A lone arginine stands out at this site, the only positive charge on a largely helical surface of small nonpolar residues and aspartates. The target is a stress-response A/B barrel domain-containing protein from Actinomycetes, possibly a single domain of it, and the binder is a 68-residue minibinder. All structures and binding outcomes described here come from computation, and none has been measured.

Target sequence: MIVNLLRFRFRDDVTEAGRDAVLAAMRRTAGVESAAFGTVGRDLGDPAEGYTHAYCVGVADIAALERYLHDPVHLAGDDVILPSLARLSAVRFTDDADPETGAKMGELVRAKLEKYPDWERQLKAIPA

Starting binder sequence: SERKKFNTLLEIAEDSFDTALEEDNRDAYEYAINLLEKIIEKWKDNPEFKARAEEKKREMEREWRASQ

The arginine is the target's R28, and in the starting complex it pairs with E11 and D15 of the binder's first helix. That helix also lies across target residues P72, V73, L75 and A76 and reaches D79. The binder's second helix meets T15, G18, A21 and V80, and its K42 pairs with D79 and D118. Each candidate carries one replacement in the binder and is compared with the working design, the best found so far.

The first candidate is K5M. In the first helix, K5 rests against the target's L75 and A76 and forms a salt bridge with D79. By prediction, the replacement appears to be neutral, and K5 stays. Methionine gives up the charge pair but adds contact with P72, so the extra nonpolar packing may offset the loss.

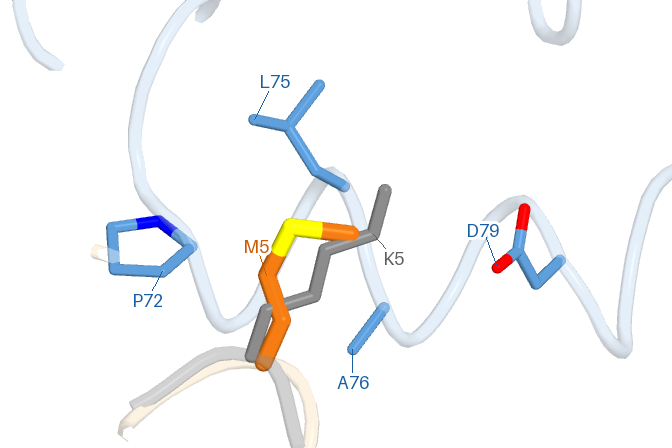
K5M beside P72, L75, A76 and D79, with the old side chain in gray, the new one in orange and target residues in blue. Throughout, dashed lines are the polar contacts of just the one model drawn; the discussion ignores those that don't recur across predictions.

Y31S alters the second helix, where the tyrosine lies over the target's G18 and A21. Set against the working design, its predicted binding is judged far worse, and it is dropped. Serine only grazes A17 and G18, although the binder's I12 gains contact with V80. Glycine and alanine offer little side chain of their own, so the binder probably has to supply the bulk here.

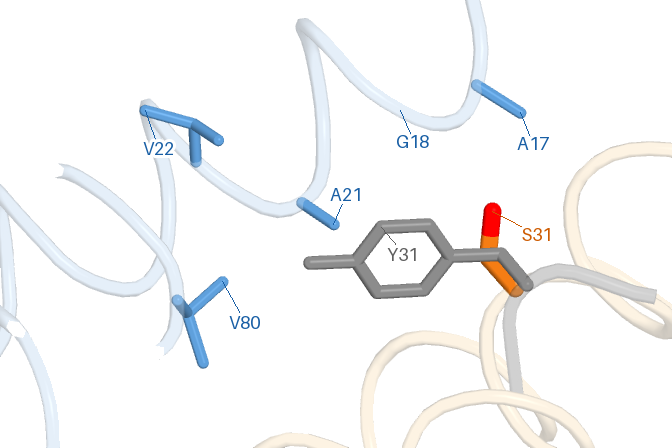
Y31S with target residues A17, G18, A21, V22 and V80.

K5R concerns the lysine that touches L75 and A76 and pairs with D79. Introduced into the working design, it produces a predicted gain in binding and is carried forward. Arginine keeps those contacts and extends its charge pairing to D118, while the binder's L9 comes to rest against D79. Its longer reach and broad guanidinium group may suit this acidic rim better than lysine does, though the gain need not come from charge itself.

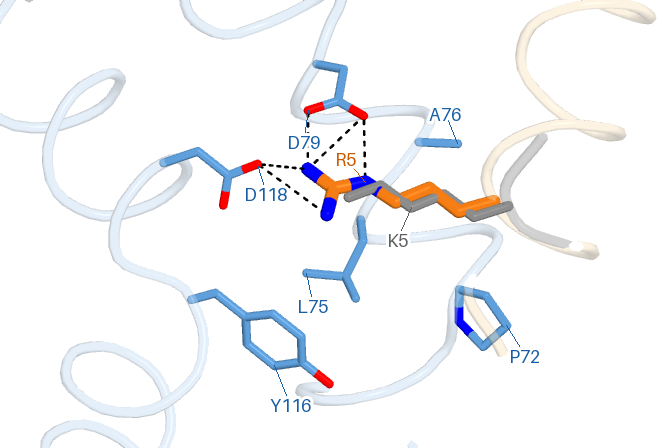
K5R with target residues P72, L75, A76, D79, Y116 and D118.

S1F changes the binder's first residue, a loop serine that just brushes the target's P72. In the model, it seems to hurt binding badly, and S1 is retained. Phenylalanine settles against P72, L75 and Y116, a seemingly suitable set of neighbours for an aromatic ring. The contacts do not explain the large loss.

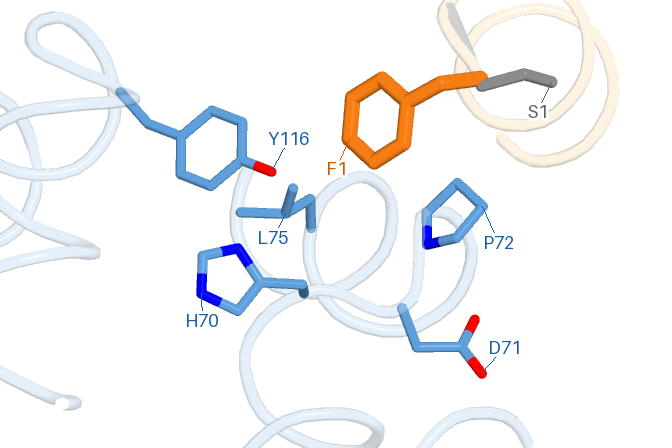
S1F with target residues H70, D71, P72, L75 and Y116.

D15N replaces a first-helix aspartate that forms a salt bridge with the target's R28. If the binder acquires it, the complex is expected to be about as stable as before, so the working design is unchanged. Asparagine has a similar shape without the charge and makes only marginal contact with R28. The bridge may be worth little, as is common when water competes for both partners.

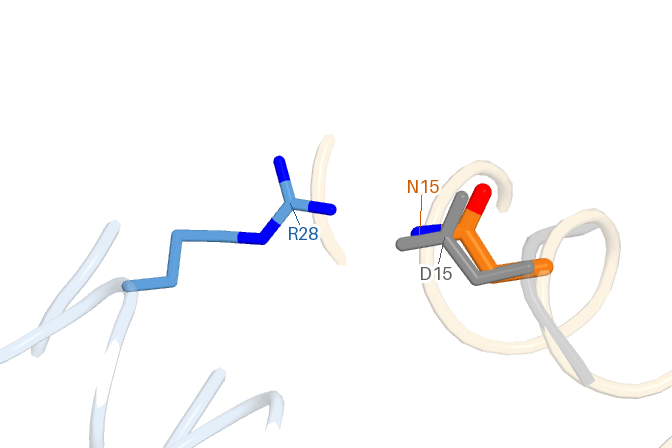
D15N beside the target's R28.

A28V enlarges a second-helix alanine of the binder that scarcely reaches the target's A17. According to the prediction, it appears to compromise binding, and it is set aside. Valine packs against A17, as Y31 now does, and I12 gains contact with R28 and V80, but the binder's D27 loses the target's T15. The branched side chain, less favorable in a helix than alanine, may shift how the second helix sits.

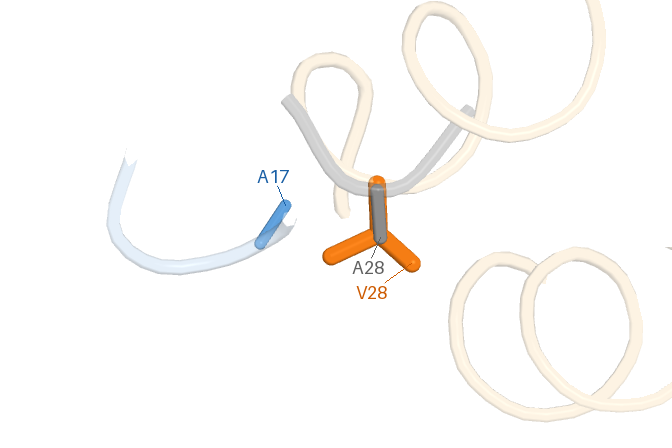
A28V beside the target's A17.

E11I replaces the first-helix glutamate that also pairs with the target's R28. Compared with the working design, its modelled binding is roughly equivalent, and E11 remains. Isoleucine hardly meets R28. That a nonpolar residue can stand in for the acid suggests that this salt bridge contributes little.

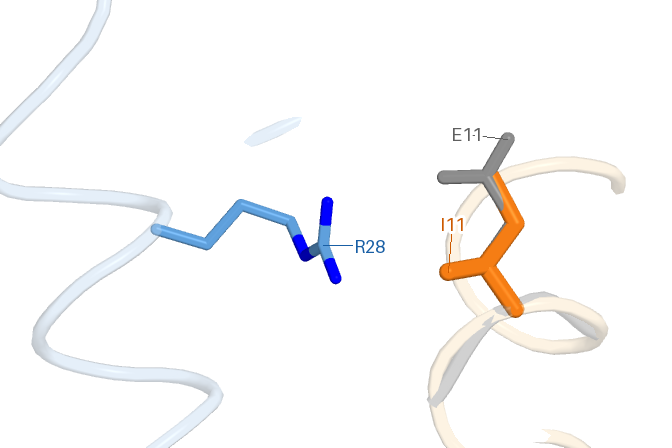
E11I beside the target's R28.

Y31E puts an acid in place of the ring that covers G18 and A21. In the working design it produces a predicted loss in binding, and the tyrosine is kept. Glutamate still lies against both residues, and I12 picks up R28 and V80. A flexible, charged side chain is probably a poor substitute for a flat ring on this nonpolar patch, although its reach may explain why it costs less than serine.

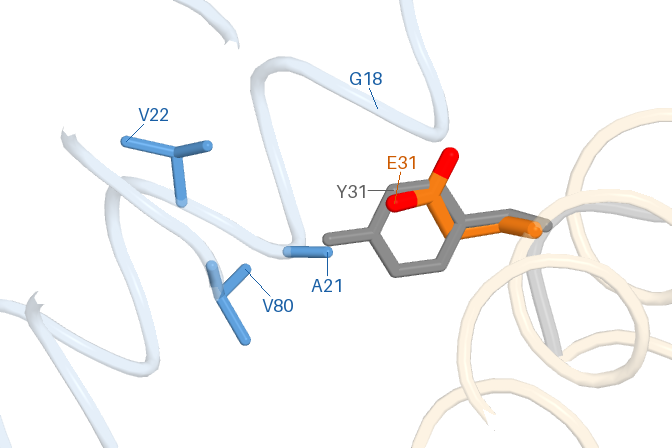
Y31E with target residues G18, A21, V22 and V80.

E11Q converts the glutamate paired with R28 into its amide. Computationally, it seems neutral for binding, and it is not adopted. Glutamine retains only a light touch on R28. Because the side chain keeps its length, this is a fairly direct test of the charge, which appears dispensable.

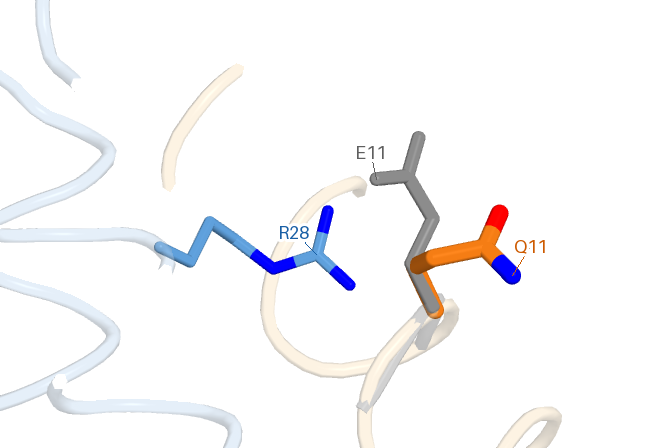
E11Q beside the target's R28.

Y31W exchanges the tyrosine over G18 and A21 for tryptophan. With this replacement, the complex is predicted to be more stable, and it joins R5 in the working design. Tryptophan keeps both contacts and reaches V80, while I12 gains packing against R28. The wider ring probably covers the low, nonpolar surface more completely. This reading fits the whole series, in which serine does worst, glutamate falls short of tyrosine, and tryptophan surpasses it.

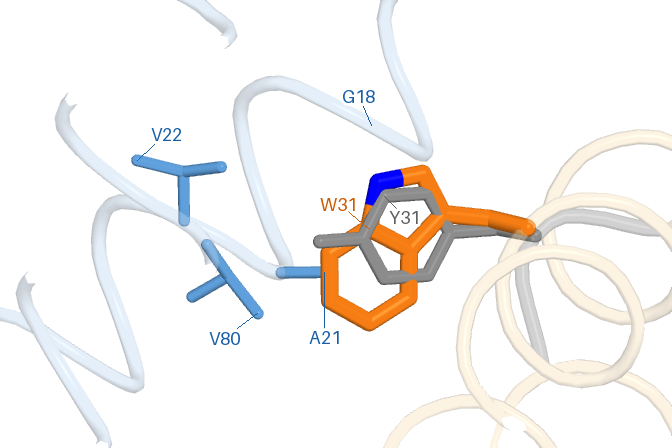
Y31W with target residues G18, A21, V22 and V80.

D15E lengthens the aspartate that pairs with R28 by a methylene group. The calculation suggests little effect on binding, and D15 stays. Glutamate preserves the salt bridge, while I12 loses a contact with the target's A25. The flexible arginine can presumably meet an acid of either length.

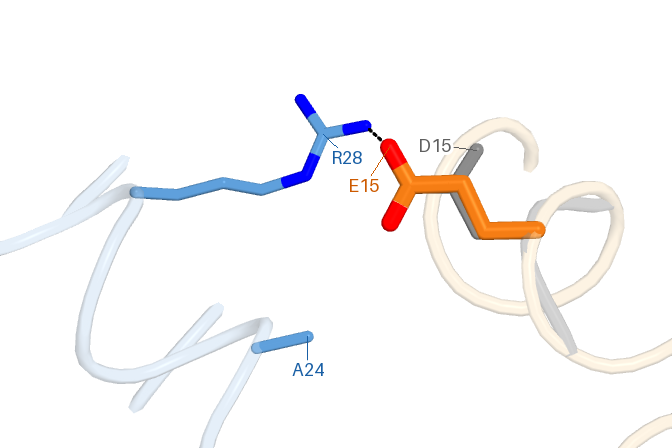
D15E with target residues A24 and R28.

E11D shortens the other acid paired with R28. Weighed against the working design, its predicted binding is about the same, and nothing is carried forward. Aspartate keeps the charge but is left at the fringe of R28, without a salt bridge. Again, the interface seems not to depend on that pairing.

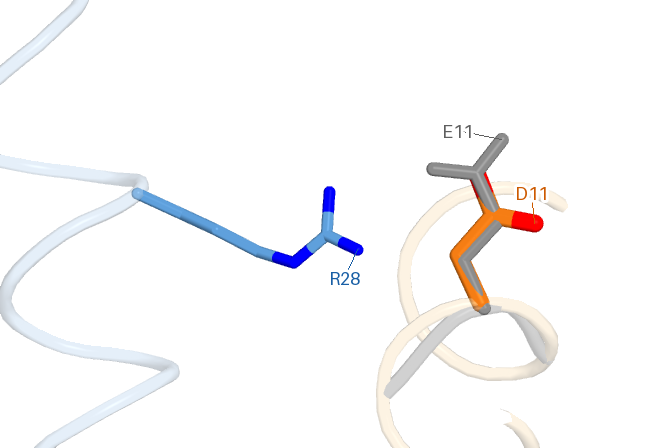
E11D beside the target's R28.

D15Q substitutes a longer, neutral side chain for the aspartate bridged to R28. It produces no net change in computed binding, and the working design stands. Glutamine forms a hydrogen bond with the arginine. Since a salt bridge, a hydrogen bond and a faint contact all give similar results, position 15 probably adds little through R28.

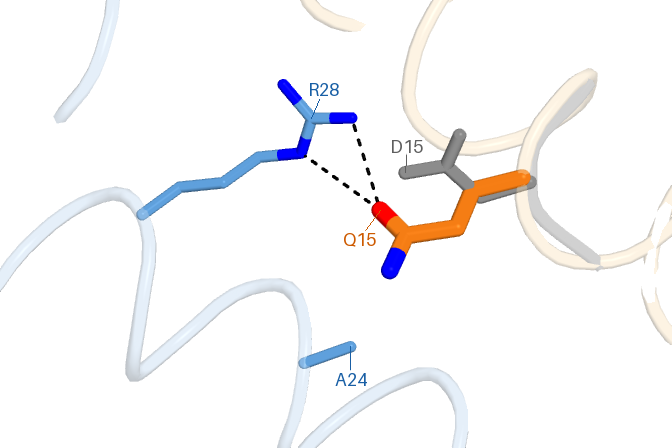
D15Q with target residues A24 and R28.

E11N removes both length and charge from the glutamate that pairs with R28. In the model it seems to make little difference to binding, and E11 is kept. Asparagine only skims the arginine, like isoleucine, glutamine and aspartate before it. The likely explanation is that position 11 lies at a tolerant edge of the interface.

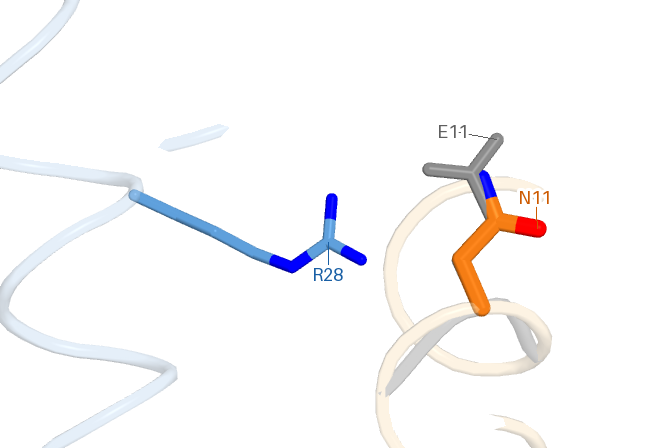
E11N beside the target's R28.

R5Q replaces the arginine that lies on L75 and A76 and pairs with D79 and D118. Should the binder acquire it, the complex is expected to remain about as stable, so R5 stays. Glutamine keeps the packing, adds P72 and forms a hydrogen bond with D79. These contacts may compensate for the lost salt bridges, and a positive charge does not appear essential here.

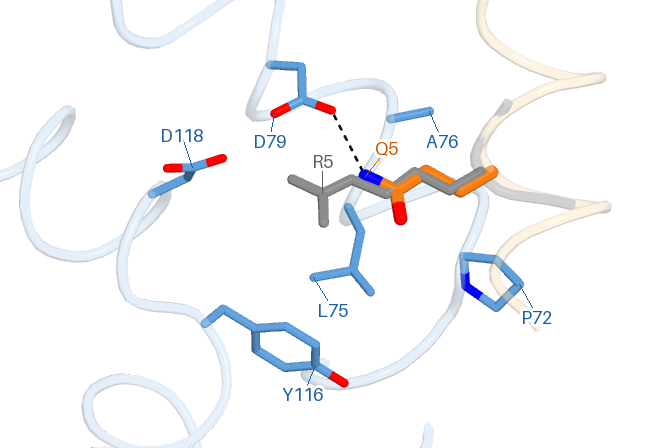
R5Q with target residues P72, L75, A76, D79, Y116 and D118.

L9F enlarges a first-helix leucine that sits against the target's A76 and D79. By the prediction, it appears to weaken binding, and the leucine is retained. Phenylalanine keeps those contacts and adds V80. Around it, I12 trades R28 for V80, K42 gains a salt bridge with D79, and R5 loses its bridge with D118. The rearrangement suggests that the ring crowds a space leucine already fills, though no single lost contact can be blamed.

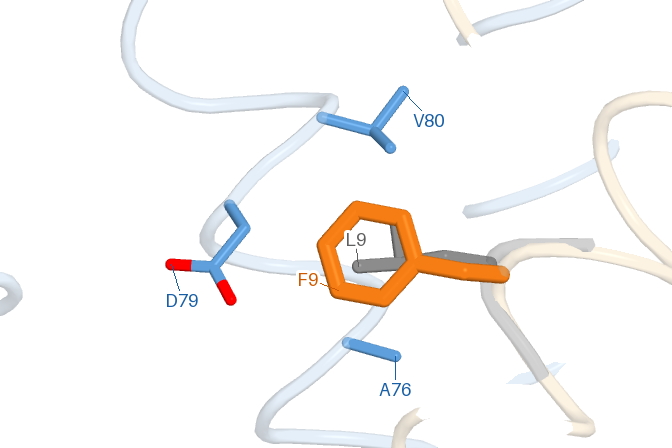
L9F with target residues A76, D79 and V80.

R5Y places an aromatic ring where arginine touches L75 and A76 and pairs with D79 and D118. Measured only against the working design's prediction, its computed binding is about equal, and it is not adopted. Tyrosine packs against L75, A76 and D79 and forms a hydrogen bond with D79, while L9 loses contact with that aspartate. As with glutamine, packing combined with a neutral polar contact seems able to substitute for arginine's charge pairing.

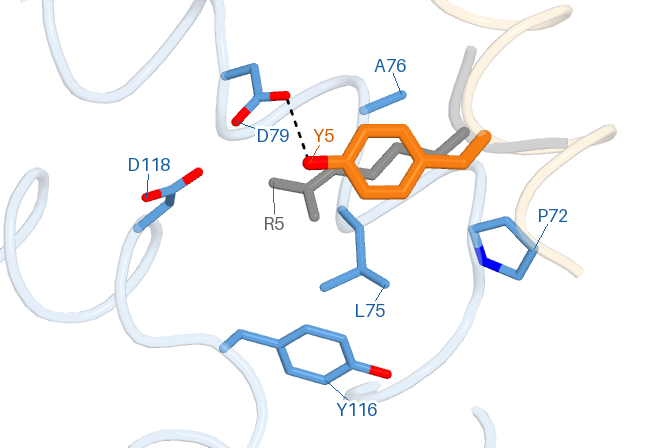
R5Y with target residues P72, L75, A76, D79, Y116 and D118.

The best design overall is K5R+Y31W. It is predicted to bind far better than the starting design, and its interface is modelled with confidence.

Final binder sequence: SERKRFNTLLEIAEDSFDTALEEDNRDAYEWAINLLEKIIEKWKDNPEFKARAEEKKREMEREWRASQ

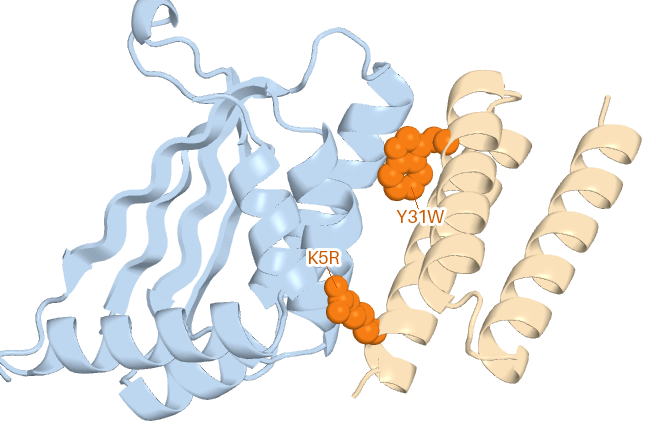
The final complex, with the target in pale blue, the binder in pale orange and the side chains that differ from the start as orange spheres.

The predictions favor, above all, a large aromatic side chain at binder position 31, with tryptophan spanning the target's G18, A21 and V80. A small or acidic residue there is disfavored. At position 5 they favor a long side chain that lies on L75 and A76 and offers a polar group to D79. Arginine improves on lysine, and glutamine and tyrosine do about as well as arginine. Position 9 is better served by leucine than by phenylalanine.

The binder's K4, T8, I12, D27, L35 and K42 complete the modelled interface, but their preferences are untested. Positions 11 and 15 tolerate every replacement tried, so neither salt bridge to the target's conspicuous R28 seems necessary on its own. Added bulk is favored over the glycine and alanine patch, whereas phenylalanine at position 1 or 9 and valine at position 28 are best avoided, since each makes new contacts yet lowers predicted binding.